The target was a darcynin family protein from Streptomyces.

Target sequence: MKYGIFIGYTFTPAWLAKSWEERERFQQEHLAPIFEKYADRLSVQQYDAEAFSASPTDFAFIETEDLRAYYFFIEELRDTALFAEGLARIDVIHVGLADGYRHFAKEVLDADDSR

Starting minibinder sequence: SAVEAFLESEEGRAMLADIKRGFDLASLVAAEDGGDLSALLKDAFRRRMDSILRRFERAQGGNASEEELAALRRRVREAARSLMTPAQREAFDS

Predicted starting complex, target first:
């Protein structure tokens, strides 16, 4: 079963005040290892949204068949200074099931056939 | 009180919303992959409680009293329980 997860998040002024070098170092030392750890089980795409909205400034879309891998990924990410020290905040998370309409249509058709 | 002011702030409200998201994810994982819902809920709560305590201590300039921390723990636990479904609450208490 394949899940799609939308995460809207916003970088705060504390993050934006960091230099380019500080941000790059933070990302390489604290974030990249987490993304690499789950890369074989999670497809993660990130998007800048600040040109279109004040909040979220960014969003990510994650696809996976392994919801437990997503659980550990997001919990580890939340524990980094990025979120634990308020350098970014999570605005919203939506979890969806791929082809949910098709699964529903099959269940309805199967119920009708059993009449 | 400093505890009440913190929890009513934008930051405190955001952290409580994060508790609910943690509980709902724990329930989804237990339903899909199996596992101990009680353990998943307790882990989600513990991690978020730890985060809230650190953020409160920072907001108080490192001067949070033991009494304030104990009060914060009580208030967060009470708020978290109100955010749970009946099934989550039963599992959390087991």
């Amino acid at each position: 079963m394949k899940y799609g997860i939308f995460i809207g998040y916003t970088f705060t002024p504390a993050w934006l005040a960091k230099s380019w070098e500080e941000r790059e170092r933070f990302q390489q030392e604290h974030l990249a290892p987490i993304f690499e750890k789950y890369a074989d089980r999670l497809s993660v795409q990130q998007y800048d949204a600040e040109a279109f909205s004040a909040s979220p400034t960014d969003f990510a879309f994650i696809e996976t068949e392994d919801l437990r891998a997503y659980y550990f990924f997001i919990e580890e990410l939340r524990d980094t200074a990025l979120f634990a020290e308020g350098l970014a905040r999570i605005d919203v998370i939506h979890v969806g099931l791929a082809d949910g309409y098709r699964h529903f249509a099959k269940e309805v058709l199967d119920a009708d056939d059993s009449r | 009180s400093a505890v009440e002011a913190f929890l009513e702030s934008e930051e405190g409200r955001a952290m409580l919303a994060d508790i609910k998201r943690g509980f709902d994810l724990a329930s989804l994982v237990a339903a899909e992959d199996g596992g101990d819902l009680s353990a998943l809920l307790k882990d989600a709560f513990r991690r978020r409680m730890d985060s809230i305590l650190r953020r409160f201590e920072r907001a108080q300039g490192g001067n949070a009293s033991e009494e304030e921390l104990a009060a914060l723990r009580r208030r967060v636990r009470e708020a978290a329980r109100s955010l749970m479904t009946p099934a989550q609450r039963e599992a959390f208490d087991s």

All structures and effects on binding were computed, not measured, and may be mistaken.

Isoleucine in place of binder Leu25, glutamate in place of Arg55 and phenylalanine in place of Leu83 were together predicted to weaken binding greatly. In the starting design, Leu25 on helix 2 lay against target Tyr70 and Tyr71, Arg55 on helix 3 hydrogen-bonded to the backbone of target Phe83, and Leu83 on helix 4 had no lasting contact. The mutant could not be placed reliably on the target, so no single cause was evident. The starting design remained the incumbent.

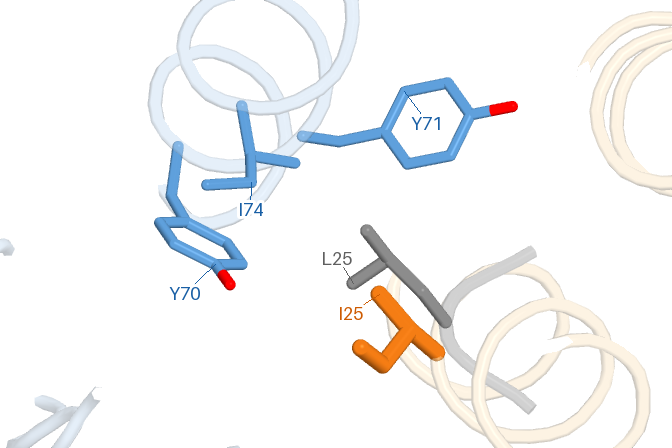
Isoleucine (orange) in place of binder Leu25 (gray), with target Tyr70, Tyr71 and Ile74 (blue). In every panel, a dashed line is a polar contact in that particular model; only those that persist from model to model count as bonds in the text.

With glutamate in place of Arg58, predicted binding strength seemed about level with the incumbent's. The helix 3 arginine had only grazed target Ala84 and Glu85. Glutamate found no regular partner, and binder Arg55 lost its hydrogen bond to the target backbone. Tolerance of a charge reversal suggested that this edge contributed little. The substitution was not kept.

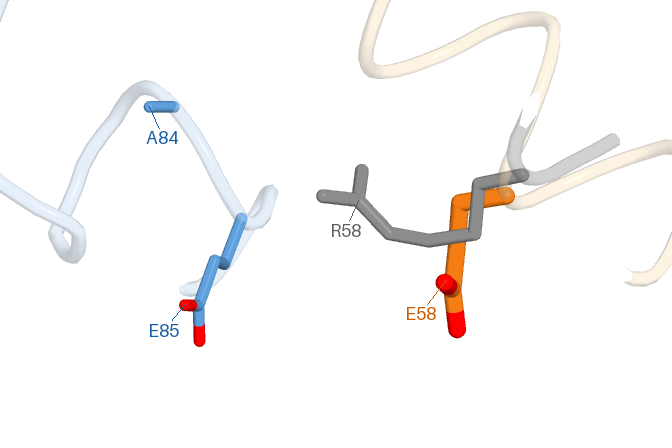
Glutamate in place of binder Arg58, with target Ala84 and Glu85.

For tyrosine in place of Arg47, affinity was estimated to be far lower than the incumbent's. Arg47, on helix 3, had formed a salt bridge with target Asp79, and the mutant had no dependable binding mode. A neutral ring cannot supply that charge pairing, which probably accounted for the loss. Arginine stayed.

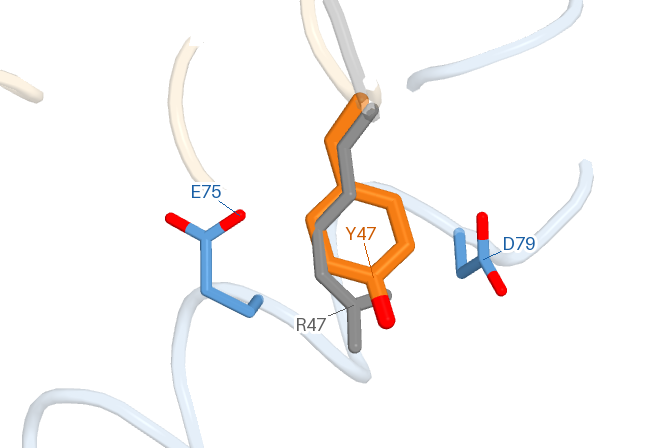
Tyrosine in place of binder Arg47, with target Glu75 and Asp79.

Given isoleucine in place of Leu25 alone, modelled binding dropped. Leucine had nestled against target Tyr70 and Tyr71, whereas the mutant's placement was uncertain. The two side chains are similarly hydrophobic, but isoleucine branches nearer the backbone and favors helices less, so shape or helix stability may have mattered. Leucine was retained.

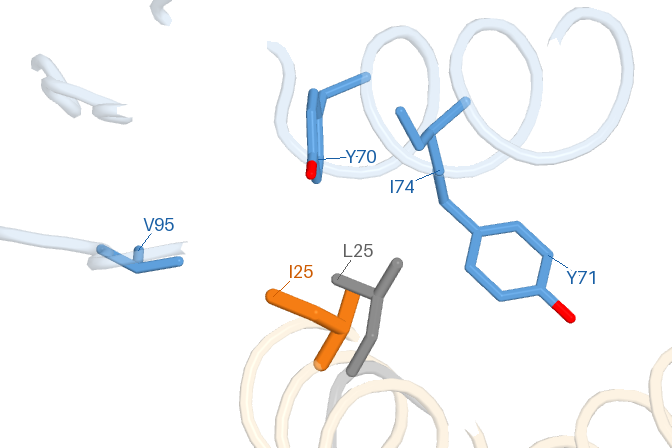
Isoleucine in place of binder Leu25, with target Tyr70, Tyr71, Ile74 and Val95.

Glutamate in place of Asp18, leucine in place of Arg48 and isoleucine in place of Arg55: a large predicted regression from the incumbent. Asp18 on helix 2 had made a salt bridge with target Arg78, Arg48 on helix 3 another with target Glu75, and Arg55 a hydrogen bond to the target backbone. No convincing complex emerged. Aliphatic side chains cannot reproduce either arginine's polar bonds, a plausible cause, though the longer acid could also have contributed. None was adopted.

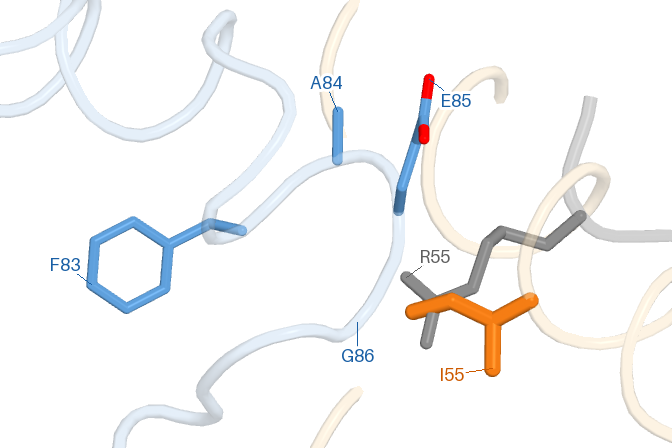
Isoleucine in place of binder Arg55, with target Phe83, Ala84, Glu85 and Gly86.

Set against the incumbent, the mutant with glutamate in place of Ala5, phenylalanine in place of Arg21 and glutamate in place of Ala87 was predicted to bind much more weakly. Only Arg21, on helix 2, had consistently touched the target, at Ile93; the alanines sat on helices 1 and 5. That made the phenylalanine a suspect, but without a trustworthy pose the added negative charge could not be excluded. The incumbent stood.

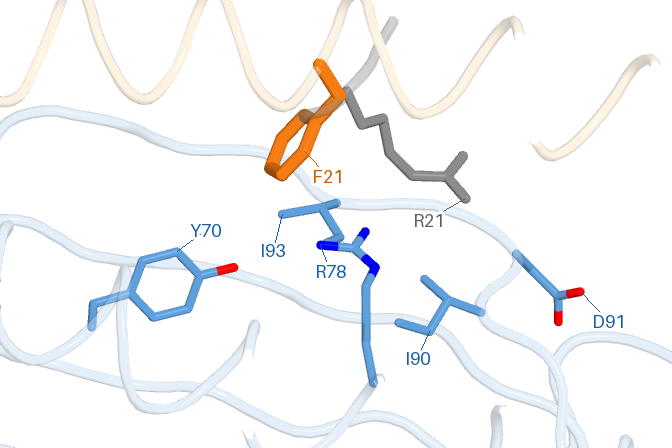
Phenylalanine in place of binder Arg21, with target Tyr70, Arg78, Ile90, Asp91 and Ile93.

Isoleucine in place of Glu32 sharply weakened predicted binding. This helix 2 glutamate had hydrogen-bonded to target Tyr3 while resting against both that ring and target Leu67. The mutant did not settle into a clear orientation and was dropped. Isoleucine offers nonpolar surface but no side-chain acceptor, so the hydrogen bond probably mattered.

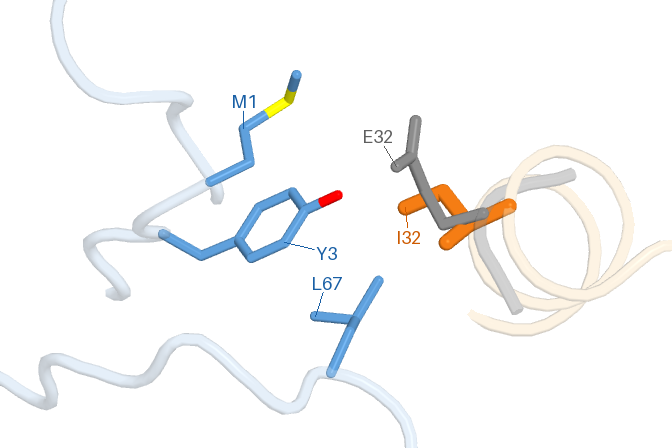
Isoleucine in place of binder Glu32, with target Met1, Tyr3 and Leu67.

With asparagine in place of Asp18, glycine in place of Glu32 and asparagine in place of Asp33, computed binding seemed far weaker than the incumbent's. Helix 2 lost three acids, which had respectively engaged target Arg78, target Tyr3 and the backbone of target Arg68. Neutralizing Asp33 might have eased repulsion from target Asp66, but any benefit was apparently outweighed by lost pairings or glycine's flexibility. The complex was unresolved, and the mutant was set aside.

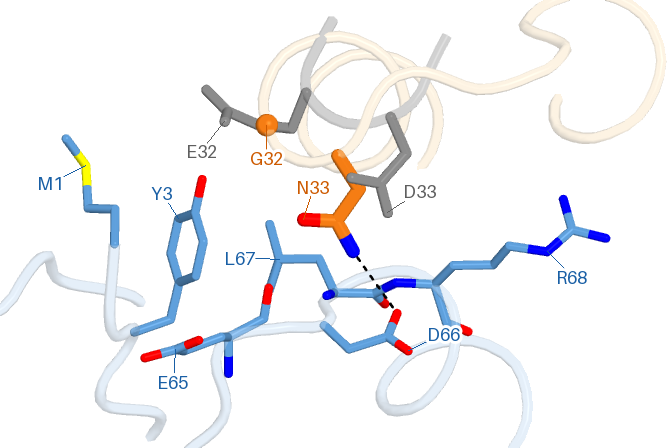
Asparagine in place of binder Asp33 and glycine in place of Glu32, with target Tyr3, Asp66, Leu67 and Arg68.

For isoleucine in place of Leu28, methionine in place of Val29 and glutamine in place of Arg48, estimated affinity was far below the incumbent's. Both helix 2 residues had leaned on target Leu67, with Val29 also reaching target Tyr71. No reliable arrangement was found for the mutant. Reshaping this hydrophobic patch, removing the charge that paired with target Glu75, or both could have been responsible. Nothing was carried forward.

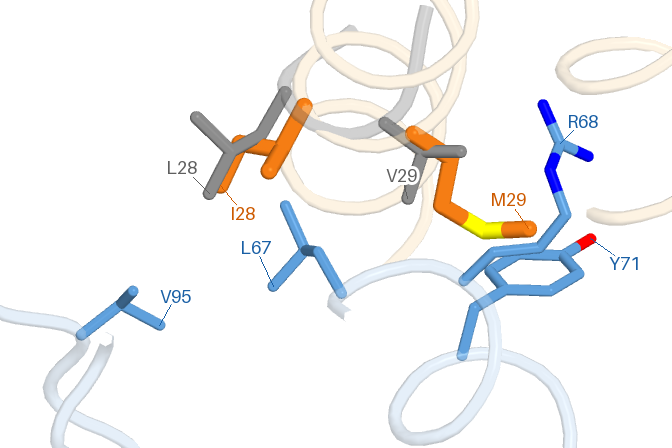
Methionine in place of binder Val29 and isoleucine in place of Leu28, laid onto the earlier design's pose, with target Leu67, Arg68, Tyr71 and Val95.

Given glycine in place of Ala44, predicted binding stayed roughly level. Either residue at this helix 3 position only brushed target Tyr71, although the mutant lost the hydrogen bond from binder Asp43 to that tyrosine. Neither the methyl group nor that bond appeared essential. The incumbent kept its alanine.

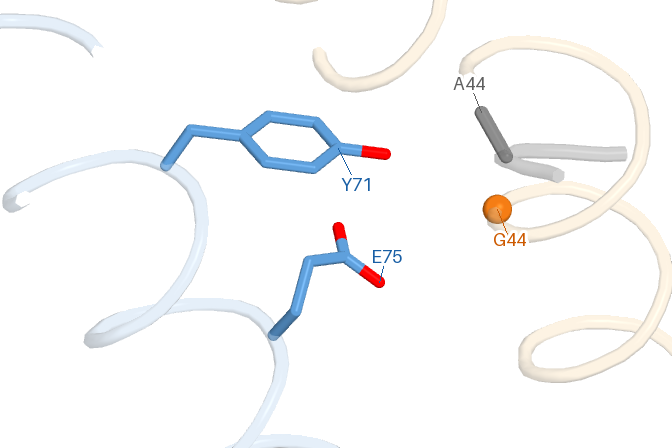
Glycine in place of binder Ala44, with target Tyr71 and Glu75.

Phenylalanine in place of Arg21, proline in place of Gly35 and proline in place of Glu66: a steep computed regression from the incumbent. Arg21 had lain against target Ile93, loop residue Gly35 had skimmed target Arg68, and Glu66 on helix 4 had no persistent contact. The mutant lacked a credible pose and was discarded. Phenylalanine at position 21 had now accompanied two large losses, though proline might also have distorted the loop.

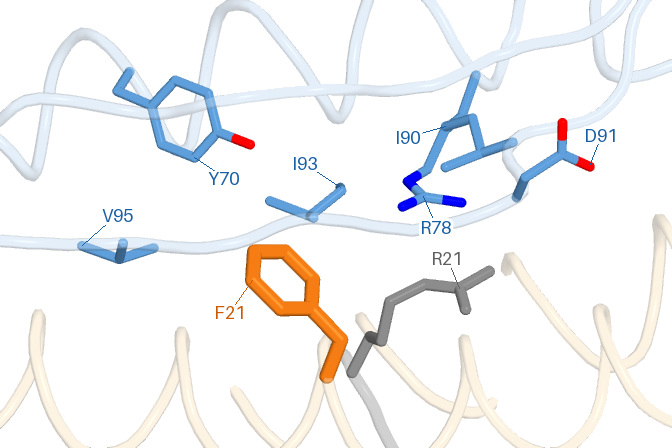
Phenylalanine in place of binder Arg21, with target Tyr70, Arg78, Ile90, Asp91, Ile93 and Val95.

The mutant with lysine in place of Arg58 and the incumbent were expected to bind about equally. Lysine gained a salt bridge with target Glu85, while binder Arg55 lost its bond to the backbone of target Phe83. Since glutamate had fared similarly without that bridge, charge at position 58 seemed to matter little. Arginine remained.

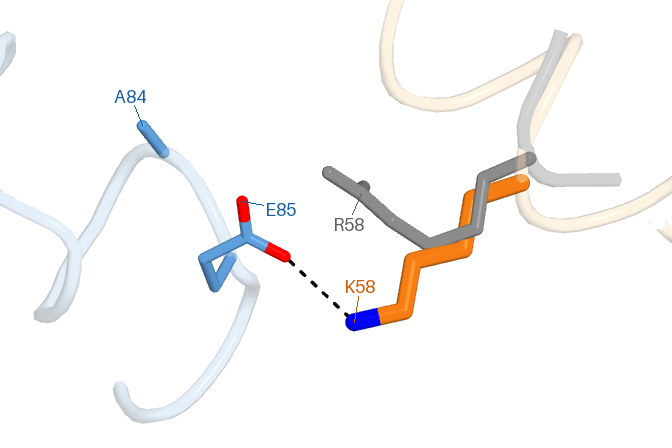
Lysine in place of binder Arg58, with target Ala84 and Glu85.

Methionine in place of Glu32, leucine in place of Ala44 and glycine in place of Arg48 greatly weakened modelled binding. The side chains that had bonded to target Tyr3 and Glu75 were both gone, and leucine added bulk near target Tyr71. Any of these could have hurt, and the mutant's geometry was too uncertain to distinguish them. The incumbent was unchanged.

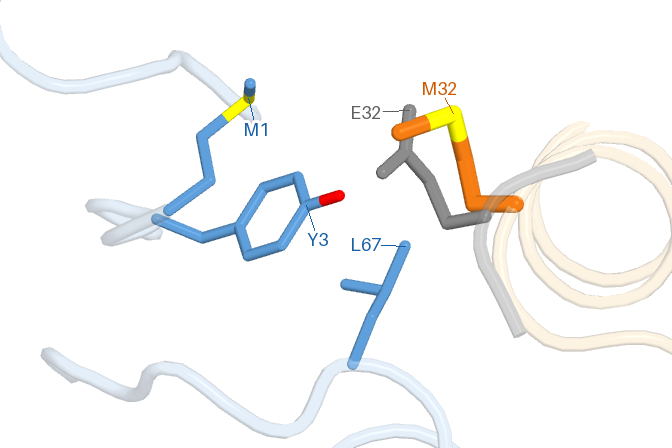
Methionine in place of binder Glu32, with target Met1, Tyr3 and Leu67.

With tryptophan in place of Arg48, predicted binding strength seemed far lower than the incumbent's. Arginine had paired with target Glu75 and lain alongside target Arg78 despite their like charges. Tryptophan removed that repulsion, yet yielded no well-defined complex. The salt bridge was probably worth more than the repulsion cost, or the indole was too bulky. It was not taken forward.

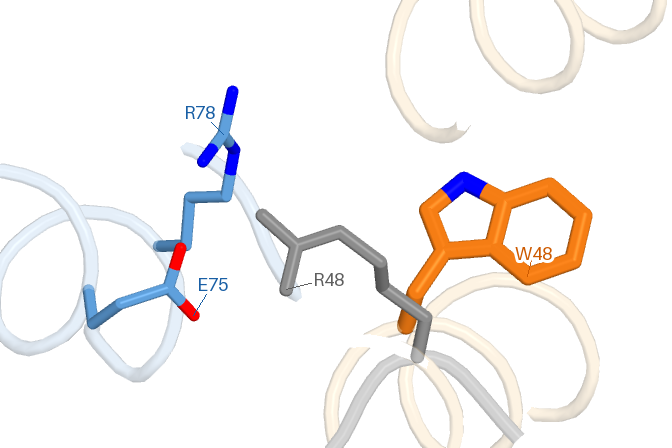
Tryptophan in place of binder Arg48, with target Glu75 and Arg78.

For histidine in place of Ala14, serine in place of Gly22 and glutamate in place of Ser82, affinity was estimated to be far higher than the incumbent's. None of the original residues had held a target contact. On helix 2, His14 now lay against target Arg89 and hydrogen-bonded to it, while Ser22 bonded to target Glu75 and Arg78. A small hydroxyl that both donates and accepts suits such a pair of opposite charges. Glu82, on helix 4, did not engage the target.

Elsewhere, binder Arg21 gained a hydrogen bond to the backbone of target Asp91, the binder's Ala44 backbone bonded to target Tyr71, and binder Arg47 settled against target Glu75. Binder Val29 lost touch with target Tyr71, but the like-charge approaches at binder Asp33 and Arg48 also disappeared. The wider polar network plausibly explained the gain, although no substitution was isolated. This triple mutant became the incumbent.

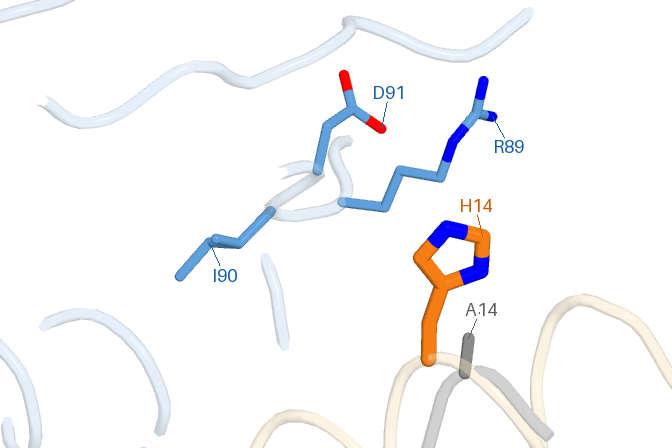
Histidine in place of binder Ala14, with target Arg89, Ile90 and Asp91.

Given tyrosine in place of Leu25, asparagine in place of Asp33 and proline in place of Arg48, computed binding fell steeply. In the new incumbent, Leu25 met target Tyr70 and Tyr71, Asp33 formed a salt bridge with target Arg68, and Arg48 paired with target Glu75 and Asp79. The mutant could not be positioned with any certainty. Crowding by the ring, lost charges and a proline within helix 3 were all possible causes. None was retained.

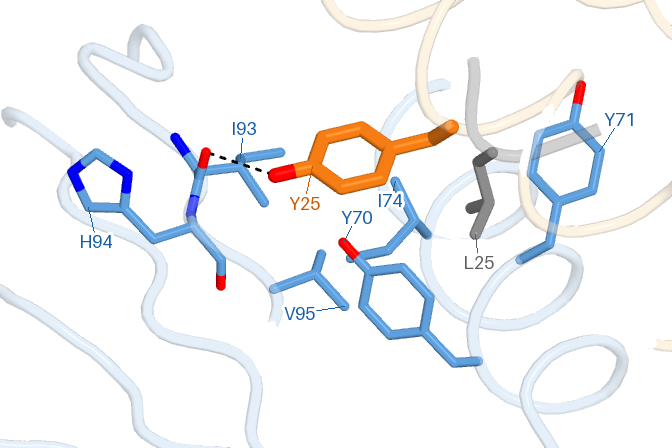
Tyrosine in place of binder Leu25, with target Tyr70, Tyr71, Ile74, Ile93, His94 and Val95.

Tryptophan in place of Arg21: a predicted regression from the incumbent. Arginine had touched target Ile93 and bonded to the backbone of target Asp91; the indole covered the target strand from Ile90 to Ile93 but lacked that bond. Binder Glu10 gained a salt bridge with target Arg89, and binder His14 a hydrogen bond to target Asp91. However, binder Ser22 lost its bonds to target Glu75 and Arg78, binder Ala44 lost its backbone bond, and binder Arg48 again approached the like charge of target Arg78. The extra packing apparently cost a more useful polar network, and arginine stayed.

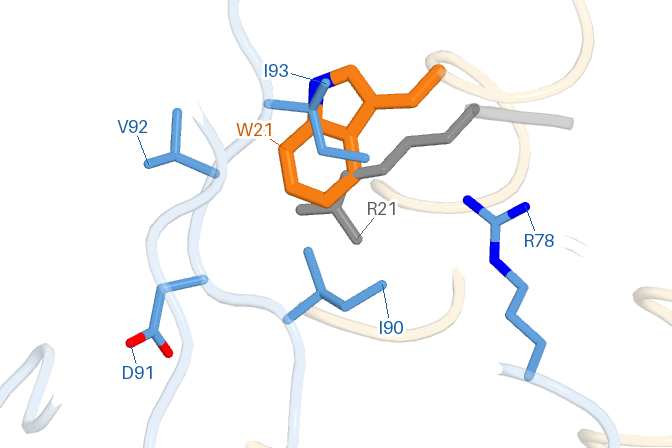
Tryptophan in place of binder Arg21, with target Arg78, Ile90, Asp91, Val92 and Ile93.

Set against the incumbent, the mutant with proline in place of Glu66 was predicted to bind more tightly. Neither residue at this helix 4 position made lasting contact with the target. Binder Arg48 gained a hydrogen bond to the backbone of target Glu75, but the contacts did not explain how; proline may have stiffened the binder's backbone. The result suggested that its companions had caused the earlier triple mutant's loss, although the background differed. The proline was kept.

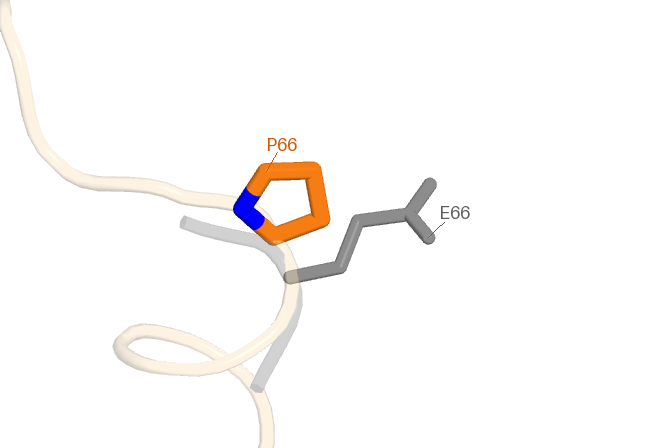
Proline in place of binder Glu66, with no target residue near enough to draw.

The best design overall thus carried His14, Ser22, Pro66 and Glu82, and was predicted to bind far better than the starting design, with a confidently modelled interface.

Final sequence: SAVEAFLESEEGRHMLADIKRSFDLASLVAAEDGGDLSALLKDAFRRRMDSILRRFERAQGGNASPEELAALRRRVREAARELMTPAQREAFDS

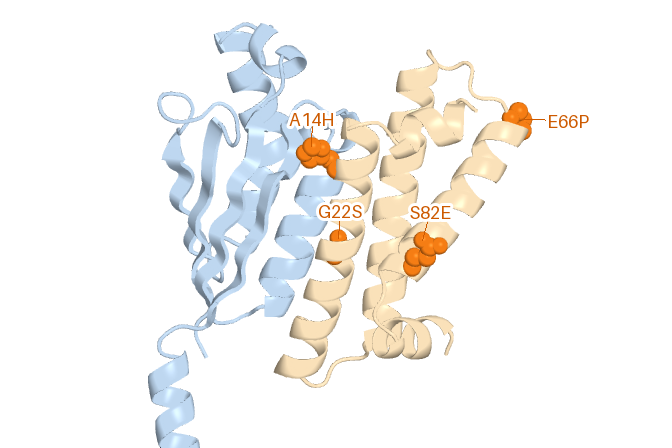
The whole final complex, with the target pale blue, the binder pale orange and the side chains that differ from the start as orange spheres.

Taken together, the predictions favored a compact hydrophobic patch surrounded by matched polar groups on binder helices 2 and 3. Binder Leu25, Val29, Leu40 and Ala44 covered the patch formed by target Leu67, Tyr70 and Tyr71, with leucine preferred over isoleucine at position 25. Arginines at binder positions 47 and 48 suited target Glu75 and Asp79, while acids at 18, 32 and 33 met target Arg78, Tyr3 and Arg68, respectively. Binder Arg21 supplied both packing and backbone hydrogen bonds along the target strand. Single substitutions supported binder Arg21, Leu25, Glu32, Arg47 and Arg48 most directly.

The predictions also favored His14 and Ser22, introduced together with Glu82, as added hydrogen-bonding partners on the binder, and Pro66 away from the interface. They were largely indifferent to charge at binder position 58 and to glycine at 44. They disfavored trading the binder's charged, bonding side chains at 21, 32, 47 or 48 for aromatic or aliphatic ones, even when a larger ring touched more of the target.